The target was the gamma subunit of dissimilatory sulfite reductase from Thermoproteus. Its site was a largely helical surface with an adjoining loop, rich in aromatic and charged side chains.

Target sequence: MTSIKCPGEYRVGNATVSLDEWCFLRDPLSWNEEVAEWLAENLEGIRLTEAHWRVLRYLRSYWEKYGFCPPVKRLLMDLGVTFKDLYDLFPSGPADGACKIAGLPRPGGCV

Starting antibody Fv: VH: QVQLVQSGAEVKKPGASVKVSCKAFGYTLTSFVIHWVRQAPGQGLEWVGWINPNRGTTNYAQKFQGRVTMTRDTSISTAYMELSRLRSDDTAVYYCARDDHNIRAFDIWGQGTMVTVSS VL: DIQMTQSPSSVSASVGDRVTIACRASESKGINLNWYQQRPGKAPQLLIYAADTLESGVPSRFSGSGSGTDFTLTINSLQPEDFATYYCQQNGITTSTFGGGTKLEIK

Co-folded model of the target and the binder:
Amino acid sequence: MTSIKCPGEYRVGNATVSLDEWCFLRDPLSWNEEVAEWLAENLEGIRLTEAHWRVLRYLRSYWEKYGFCPPVKRLLMDLGVTFKDLYDLFPSGPADGACKIAGLPRPGGCV
Amino acid sequence: QVQLVQSGAEVKKPGASVKVSCKAFGYTLTSFVIHWVRQAPGQGLEWVGWINPNRGTTNYAQKFQGRVTMTRDTSISTAYMELSRLRSDDTAVYYCARDDHNIRAFDIWGQGTMVTVSS
Amino acid sequence: DIQMTQSPSSVSASVGDRVTIACRASESKGINLNWYQQRPGKAPQLLIYAADTLESGVPSRFSGSGSGTDFTLTINSLQPEDFATYYCQQNGITTSTFGGGTKLEIK
């Protein structure tokens, strides 16, 4: 388990992962599945299962449409999961866990 | 007051293209998704697609893939829908509507633009 | 894509009546359902979002309910201005789909 310093830049496959001071990916368009796995391992200490990918794909699609990560209530309702299910998958929660691993801006305005 | 104002009615021949504009007033265009919805005379509402004006991302109903292009010019607060290779069954009123991520519904609609395709 | 089946396609009712309109989704997961009213010659207007939440300015005689695949719009004590066509909508993250509409005619 490797400690990541933020801000910082890291090599992940052929991609350069640039993280801001809160460890969020600076450019959402540089994200791919290999980057997601790297973020999950190094920021949350987790391995992504199909249940994780279902959440991550939802988050990316929501952002493609609206430009934000969704509020937690919307995520729970749209995916049919509980608050407990979400925290079991992403220990740091929807914002600092799921949205961060999805390579998306910070929730709650992302400003 | 918040409103969407659309360009005027169009009469086109089959095979032509039409570009409808949708200008936002009273709010920031880039803060909301814009959808396009059409309604043939006497028929129901049919979703055409959406554009995120801030990002320029789009998604179109499968029926319109390859014939529709949605764009925007943020400097004049205007979204556009262009439909090409028109045929008579494209005759409809075309609406733009905004979609807020907070309510995920179309709370403001343009007045509609009648597009008539006739030989 | 999710299909929305709306019933009935038309209904005749008198002022003061209670009218119920049904909307069924082809899939049960995460349906974000809205209702719109369209008066003749006008653009649609939002009535209800999130299945049961009234839009600002909508009279309380309108209500929405349902979950899963089955949703209803109810108009209590029908008024002359409620003569219109009503559409349900699934407004998803990727795509959006409208029901076929229900034309409400006043006897």
């Amino acid at each position: 388990m490797t400690s990541i310093k933020c801000p910082g830049e890291y090599r992940v496959g052929n991609a350069t992962v640039s993280l801001d001071e809160w460890c969020f990916l600076r450019d959402p368009l540089s994200w791919n599945e290999e980057v997601a796995e790297w973020l999950a391992e190094n920021l949350e200490g987790i391995r992504l299962t199909e249940a994780h990918w279902r959440v991550l794909r939802y988050l990316r699609s929501y952002w493609e449409k609206y430009g934000f990560c969704p509020p937690v209530k919307r995520l729970l309702m749209d995916l049919g999961v509980t608050f407990k299910d979400l925290y079991d998958l992403f220990p740091s929660g929807p914002a600092d866990g799921a949205c961060k691993i999805a390579g998306l801006p910070r929730p709650g305005g992302c400003v | 007051q918040v409103q969407l104002v659309q360009s005027g009615a169009e009469v086109k021949k089959p095979g032509a293209s039409v570009k409808v504009s949708c200008k936002a007033f009273g709010y920031t265009l880039t803060s909301f998704v814009i959808h396009w919805v059409r309604q043939a005379p006497g028929q129901g509402l049919e979703w055409v697609g959406w554009i995120n004006p801030n990002r320029g991302t789009t998604n179109y109903a499968q029926k319109f893939q390859g014939r529709v292009t949605m764009t925007r010019d943020t400097s004049i607060s205007t979204a556009y829908m262009e439909l090409s290779r028109l045929r008579s069954d494209d005759t409809a009123v075309y609406y733009c509507a905004r979609d807020d991520h907070n309510i995920r519904a179309f709370d403001i609609w343009g007045q509609g633009t009648m597009v008539t395709v006739s030989s | 894509d999710i299909q929305m089946t709306q019933s009935p396609s038309s209904v005749s009712a008198s002022v003061g009546d209670r009218v119920t309109i049904a909307c069924r989704a082809s899939e049960s997961k995460g349906i974000n359902l809205n209702w719109y009213q369209q008066r003749p010659g006008k653009a649609p207007q939002l009535l209800i979002y999130a299945a049961d939440t009234l839009e600002s300015g909508v009279p309380s005689r309108f209500s929405g309910s349902g979950s899963g695949t089955d949703f209803t719009l109810t108009i209590n004590s029908l008024q002359p201005e409620d003569f219109a066509t009503y559409y349900c909508q699934q407004n998803g993250i990727t795509t959006s789909t409208f029901g076929g509409g229900t034309k409400l005619e006043i006897k």

All structures and binding changes here were predicted by computation, not measured. Numbering is sequential along each chain. Binder residues carry a VH or VL label, and unlabelled residues belong to the target.

Round 1 tested VH H35E+D99M. VH His35 had grazed Lys65, while VH Asp99 had formed a salt bridge with it and a hydrogen bond to Tyr66. The pair appeared neutral for predicted binding and was not kept. VH Glu35 took over the salt bridge and VH Met99 lay against Tyr66, so relocating the negative charge may have compensated for its removal.

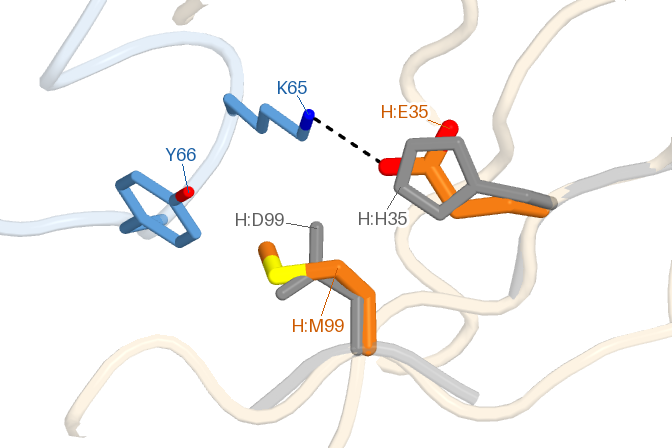
VH H35E+D99M near Lys65 and Tyr66, with the old binder overlaid on the new pose, old side chains gray, new ones orange and target residues blue. The close-ups each come from a single predicted structure, whose polar contacts are dashed; the description keeps to bonds found in a majority of the models.

Round 2 made VH R104Y in CDR-H3. The arginine had touched Tyr66 and paired with Asp78, but lay against the positive Arg74. Predicted binding improved, and the variant became the parent sequence. VH Tyr104 hydrogen-bonded to Tyr62 and packed against Tyr62, Tyr66 and Arg74. Aromatic packing and relief from charge repulsion probably outweighed the lost salt bridge.

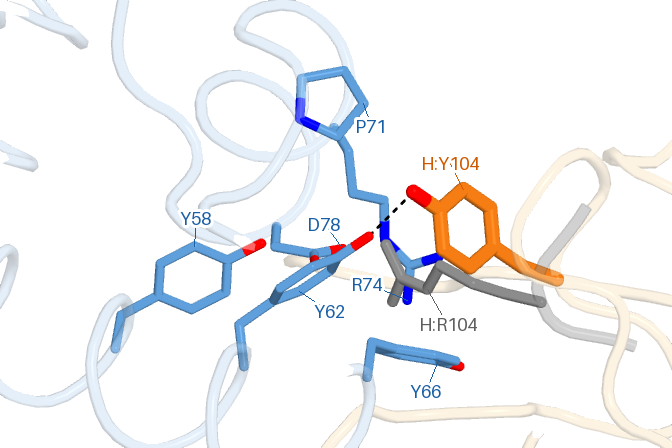
VH R104Y among Tyr62, Tyr66, Arg74 and Asp78.

Round 3 tried VH H101I, where the CDR-H3 histidine had rested on Tyr66 and Phe68. The modelled hold on the target was essentially unchanged, and the parent stayed. Isoleucine met the same rings, suggesting that this contact did not require histidine's polar atoms.

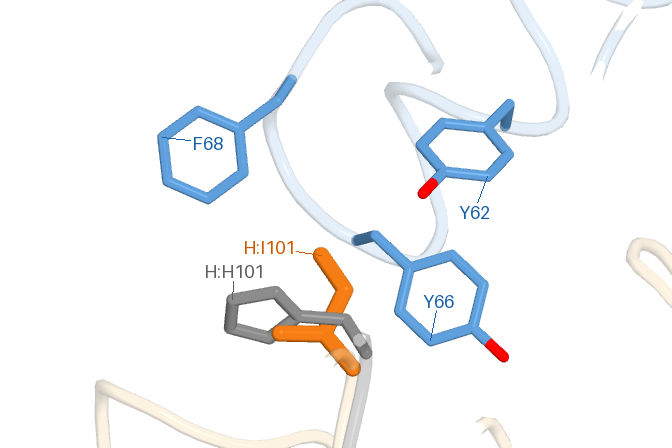
VH H101I beside Tyr66 and Phe68.

Round 4 introduced VH V33I in CDR-H1, where valine had sat against Lys65 and Tyr66. Against the parent, the variant lost heavily on predicted affinity. Isoleucine kept both contacts, but VH Asp99 no longer packed against Tyr66. The extra carbon may have crowded a tight spot, although the contacts hardly explained so large a loss.

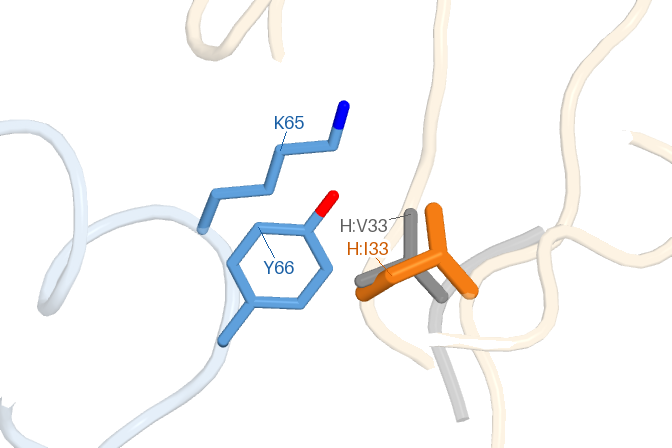
VH V33I beside Lys65 and Tyr66.

Round 5 combined VH V33T+D99W, replacing two residues that had both engaged Lys65 and Tyr66. The variant was predicted to bind far worse, and no reliable complex emerged. Exchanging the lysine's charge partner for a bulky ring was a plausible cause, but its effect could not be separated from that of the polar threonine.

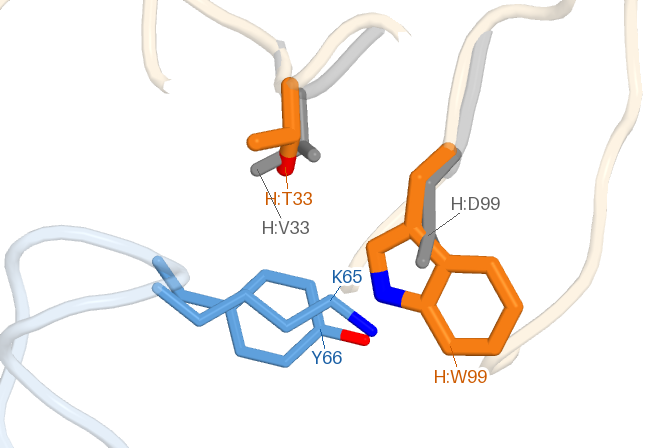
VH V33T+D99W laid onto the parent's pose near Lys65 and Tyr66.

Round 6 paired VH V33I+Y104H. The valine had contacted Lys65 and Tyr66, and the tyrosine Tyr62, Tyr66 and Arg74. The pair appeared to compromise computed binding and was dropped. VH Ile33 kept the valine's partners, while VH His104 added an Arg74 hydrogen bond and Pro71 packing, and VL Asn32 reached Arg74 and Met77. The loss was milder than with VH V33I alone, so histidine may have partly offset it.

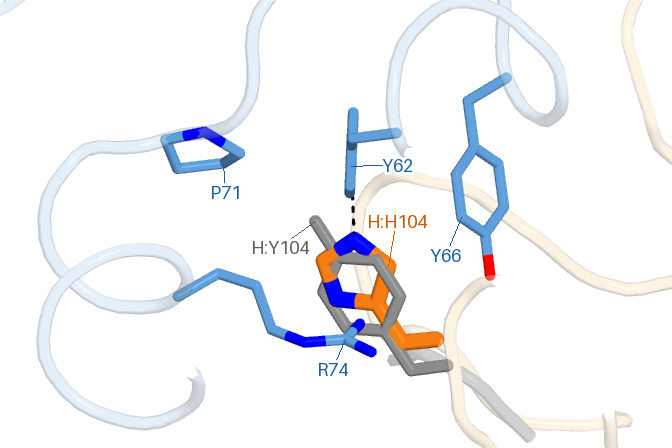
VH Y104H among Tyr62, Tyr66, Pro71 and Arg74.

Round 7 made VH L29F + VL T53N, at CDR-H1 and CDR-L2 positions without lasting target contact. Predicted binding was about the same, and the parent stood. Neither new side chain engaged the target, which probably explained the tie.

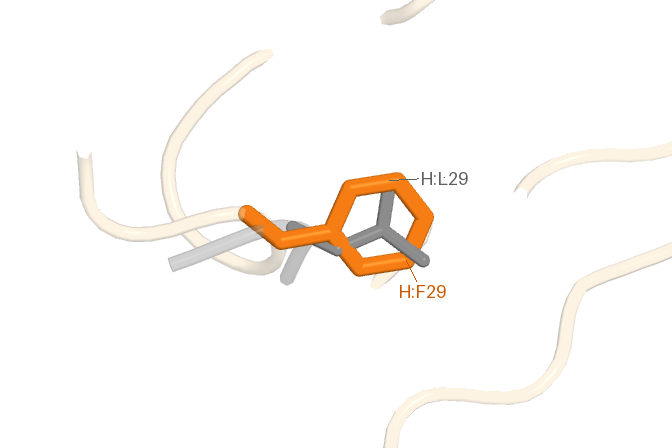
VH L29F, with no target residue near enough to draw.

Round 8 tested VL K29I+N91D. The CDR-L1 lysine had sat near the like-charged Arg54, and the CDR-L3 asparagine had only brushed Lys65, Tyr66 and Arg74. The modelled hold was stronger, and this became the parent sequence. VL Asp91 formed a salt bridge with Lys65 and a backbone hydrogen bond to Arg74, while VL Ile29 grazed Met77. Either reduced repulsion or the new charge pair could have helped.

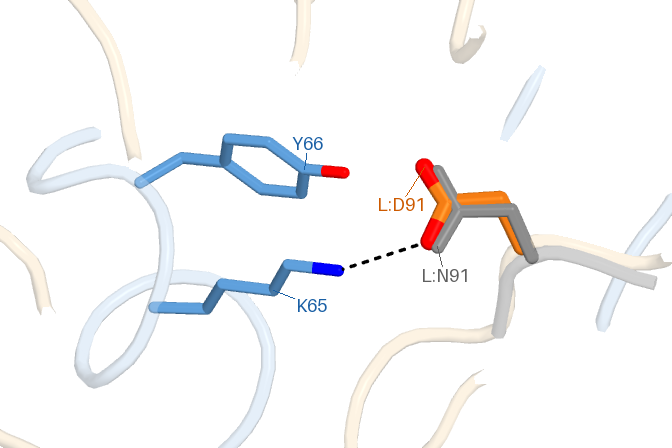
VL N91D beside Lys65 and Tyr66.

Round 9 tried VH N52D + VL I93W. The CDR-H2 asparagine had hydrogen-bonded to the Lys65 backbone, and the CDR-L3 isoleucine had covered Tyr58, Ser61 and Tyr62. The variant fell far behind the parent on predicted affinity and could not be placed with confidence. Aspartate lacks asparagine's hydrogen-bond donor and tryptophan may have been too large, so either could have been responsible.

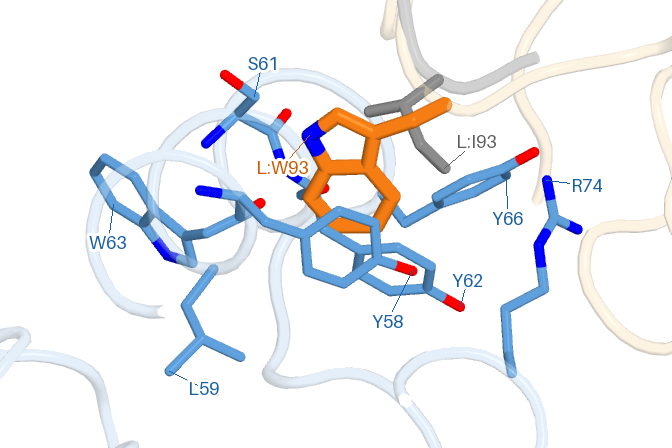
VL I93W laid onto the parent's pose near Tyr58, Ser61 and Tyr62.

Round 10 made VH T57F + VL D91N. The CDR-H2 threonine had hydrogen-bonded to the Glu64 backbone, and the aspartate had paired with Lys65. The variant was expected to bind better and became the parent sequence. VH Phe57 lay against Trp63 and Glu64, VH Asn52 gained a hydrogen bond to the Glu64 backbone, and the restored VL Asn91 hydrogen-bonded to Lys65. The new packing plausibly outweighed the salt bridges lost at VL 91 and between VH Arg55 and Glu64, though neither substitution was tested alone.

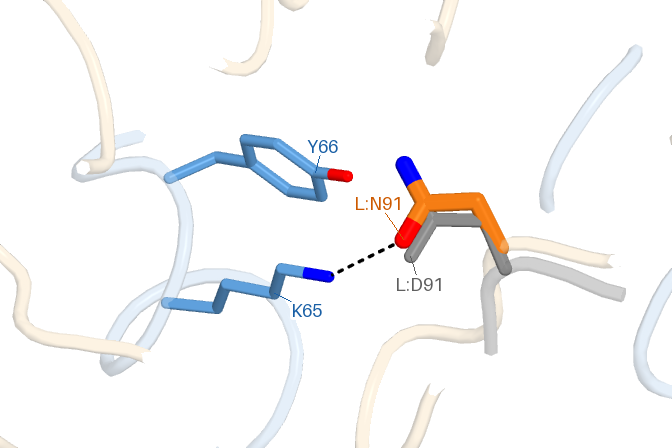
VL D91N beside Lys65 and Tyr66.

Round 11 combined VH H35N+F57L. The histidine had skimmed Lys65, and the phenylalanine had spanned Trp63 and Glu64. In the model, the pair appeared to weaken binding, and it was set aside. VH Asn35 made no lasting contact, VH Leu57 reached only Glu64, and VH Asn52 lost its bond to that residue. Losing the ring against Trp63 was a likely contributor.

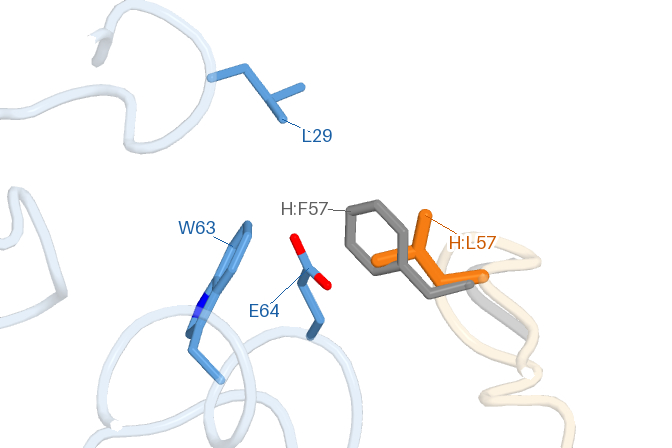
VH F57L near target Leu29, Trp63 and Glu64.

Round 12 tested VH R55D+D99Y. The CDR-H2 arginine had leaned on Trp63, and the CDR-H3 aspartate had bonded to Lys65 and Tyr66. Predicted binding suffered severely, leaving no trustworthy pose. As in round 5, a large ring may have disrupted the fit around Lys65, though a new acid near Glu64 could also have hurt.

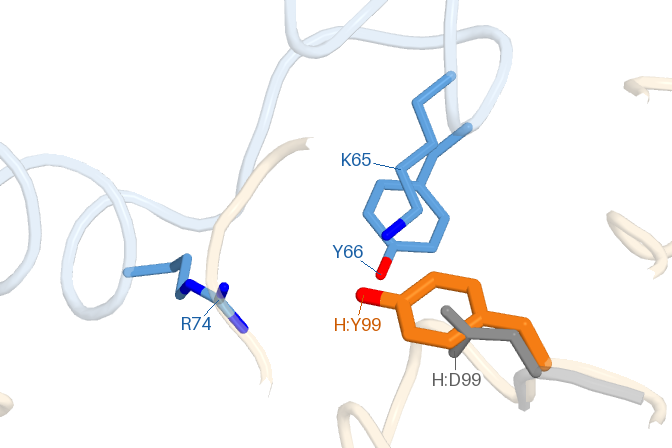
VH D99Y laid onto the parent's pose near Lys65, Tyr66 and Arg74.

Round 13 changed the same Trp63 contact with VH R55M alone. The computed hold was little changed, and the parent remained. Methionine also rested on Trp63, suggesting that a long side chain sufficed without positive charge.

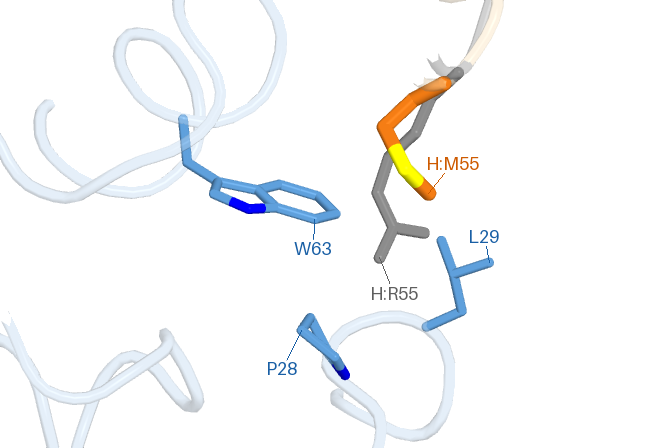
VH R55M near target Pro28, Leu29 and Trp63.

Round 14 made VH Y104S + VL I93A. Both old residues had touched Tyr62, with the tyrosine extending to Tyr66 and Arg74 and the isoleucine to Tyr58 and Ser61. The variant lost to the parent on predicted affinity by a wide margin. VH Ser104 offered only a hydrogen bond to Arg74, and VL Ala93 no longer reached Ser61. Together, the smaller side chains probably left too much of the helix uncovered.

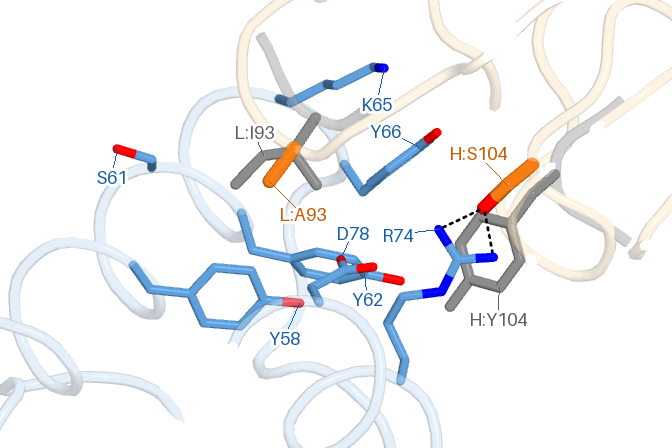
VH Y104S + VL I93A facing Tyr58, Ser61, Tyr62, Tyr66 and Arg74.

Round 15 tried VH H35D, where the CDR-H1 histidine had lightly touched Lys65. The variant was predicted to bind about equally and was not kept. Aspartate made no steady contact, perhaps being too short to reach Lys65 as glutamate had. VH Asp99 lost its Tyr66 contacts without evident cost.

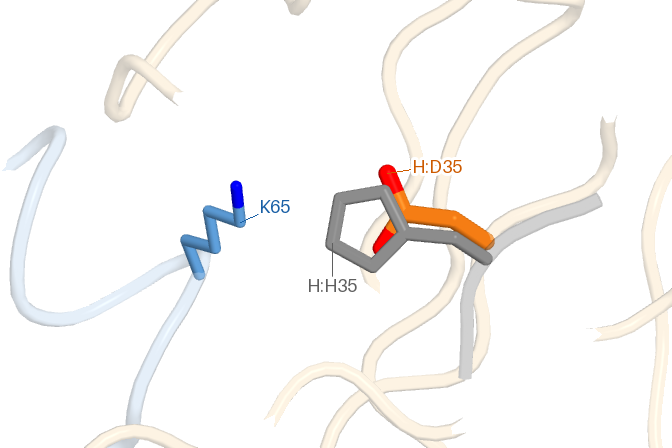
VH H35D near Lys65.

The best design came from round 10. It carried VH T57F+R104Y and VL K29I, and was predicted to bind far better than the start, with a confidently modelled interface.

Final sequence: VH: QVQLVQSGAEVKKPGASVKVSCKAFGYTLTSFVIHWVRQAPGQGLEWVGWINPNRGFTNYAQKFQGRVTMTRDTSISTAYMELSRLRSDDTAVYYCARDDHNIYAFDIWGQGTMVTVSS VL: DIQMTQSPSSVSASVGDRVTIACRASESIGINLNWYQQRPGKAPQLLIYAADTLESGVPSRFSGSGSGTDFTLTINSLQPEDFATYYCQQNGITTSTFGGGTKLEIK

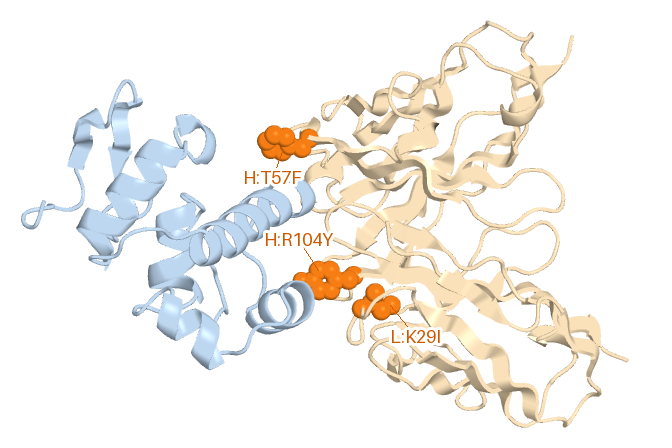
The final complex, with the target pale blue, the binder pale orange and side chains that differ from the start as orange spheres.

Overall, the predictions favored a binder that enclosed Lys65 and Tyr66, with an acid at VH 99, compact valine at VH 33, packing from VH Trp50, and hydrogen bonds from VH Asn52, VL Asn91 and the VL Gly92 backbone. Around that core, they favored aromatic rings at VH 104 against Tyr62 and VH 57 against Trp63, with a medium-sized hydrophobic residue at VL 93. VH 55 and VH 101 tolerated nonpolar replacements that preserved packing. The predictions argued against enlarging VH 33 or placing positive charge near the target's arginines. On the less direct evidence of paired substitutions, they also disfavored bulky rings at VH 99 or VL 93, acids at VH 52 or VH 55, and small side chains over Tyr62.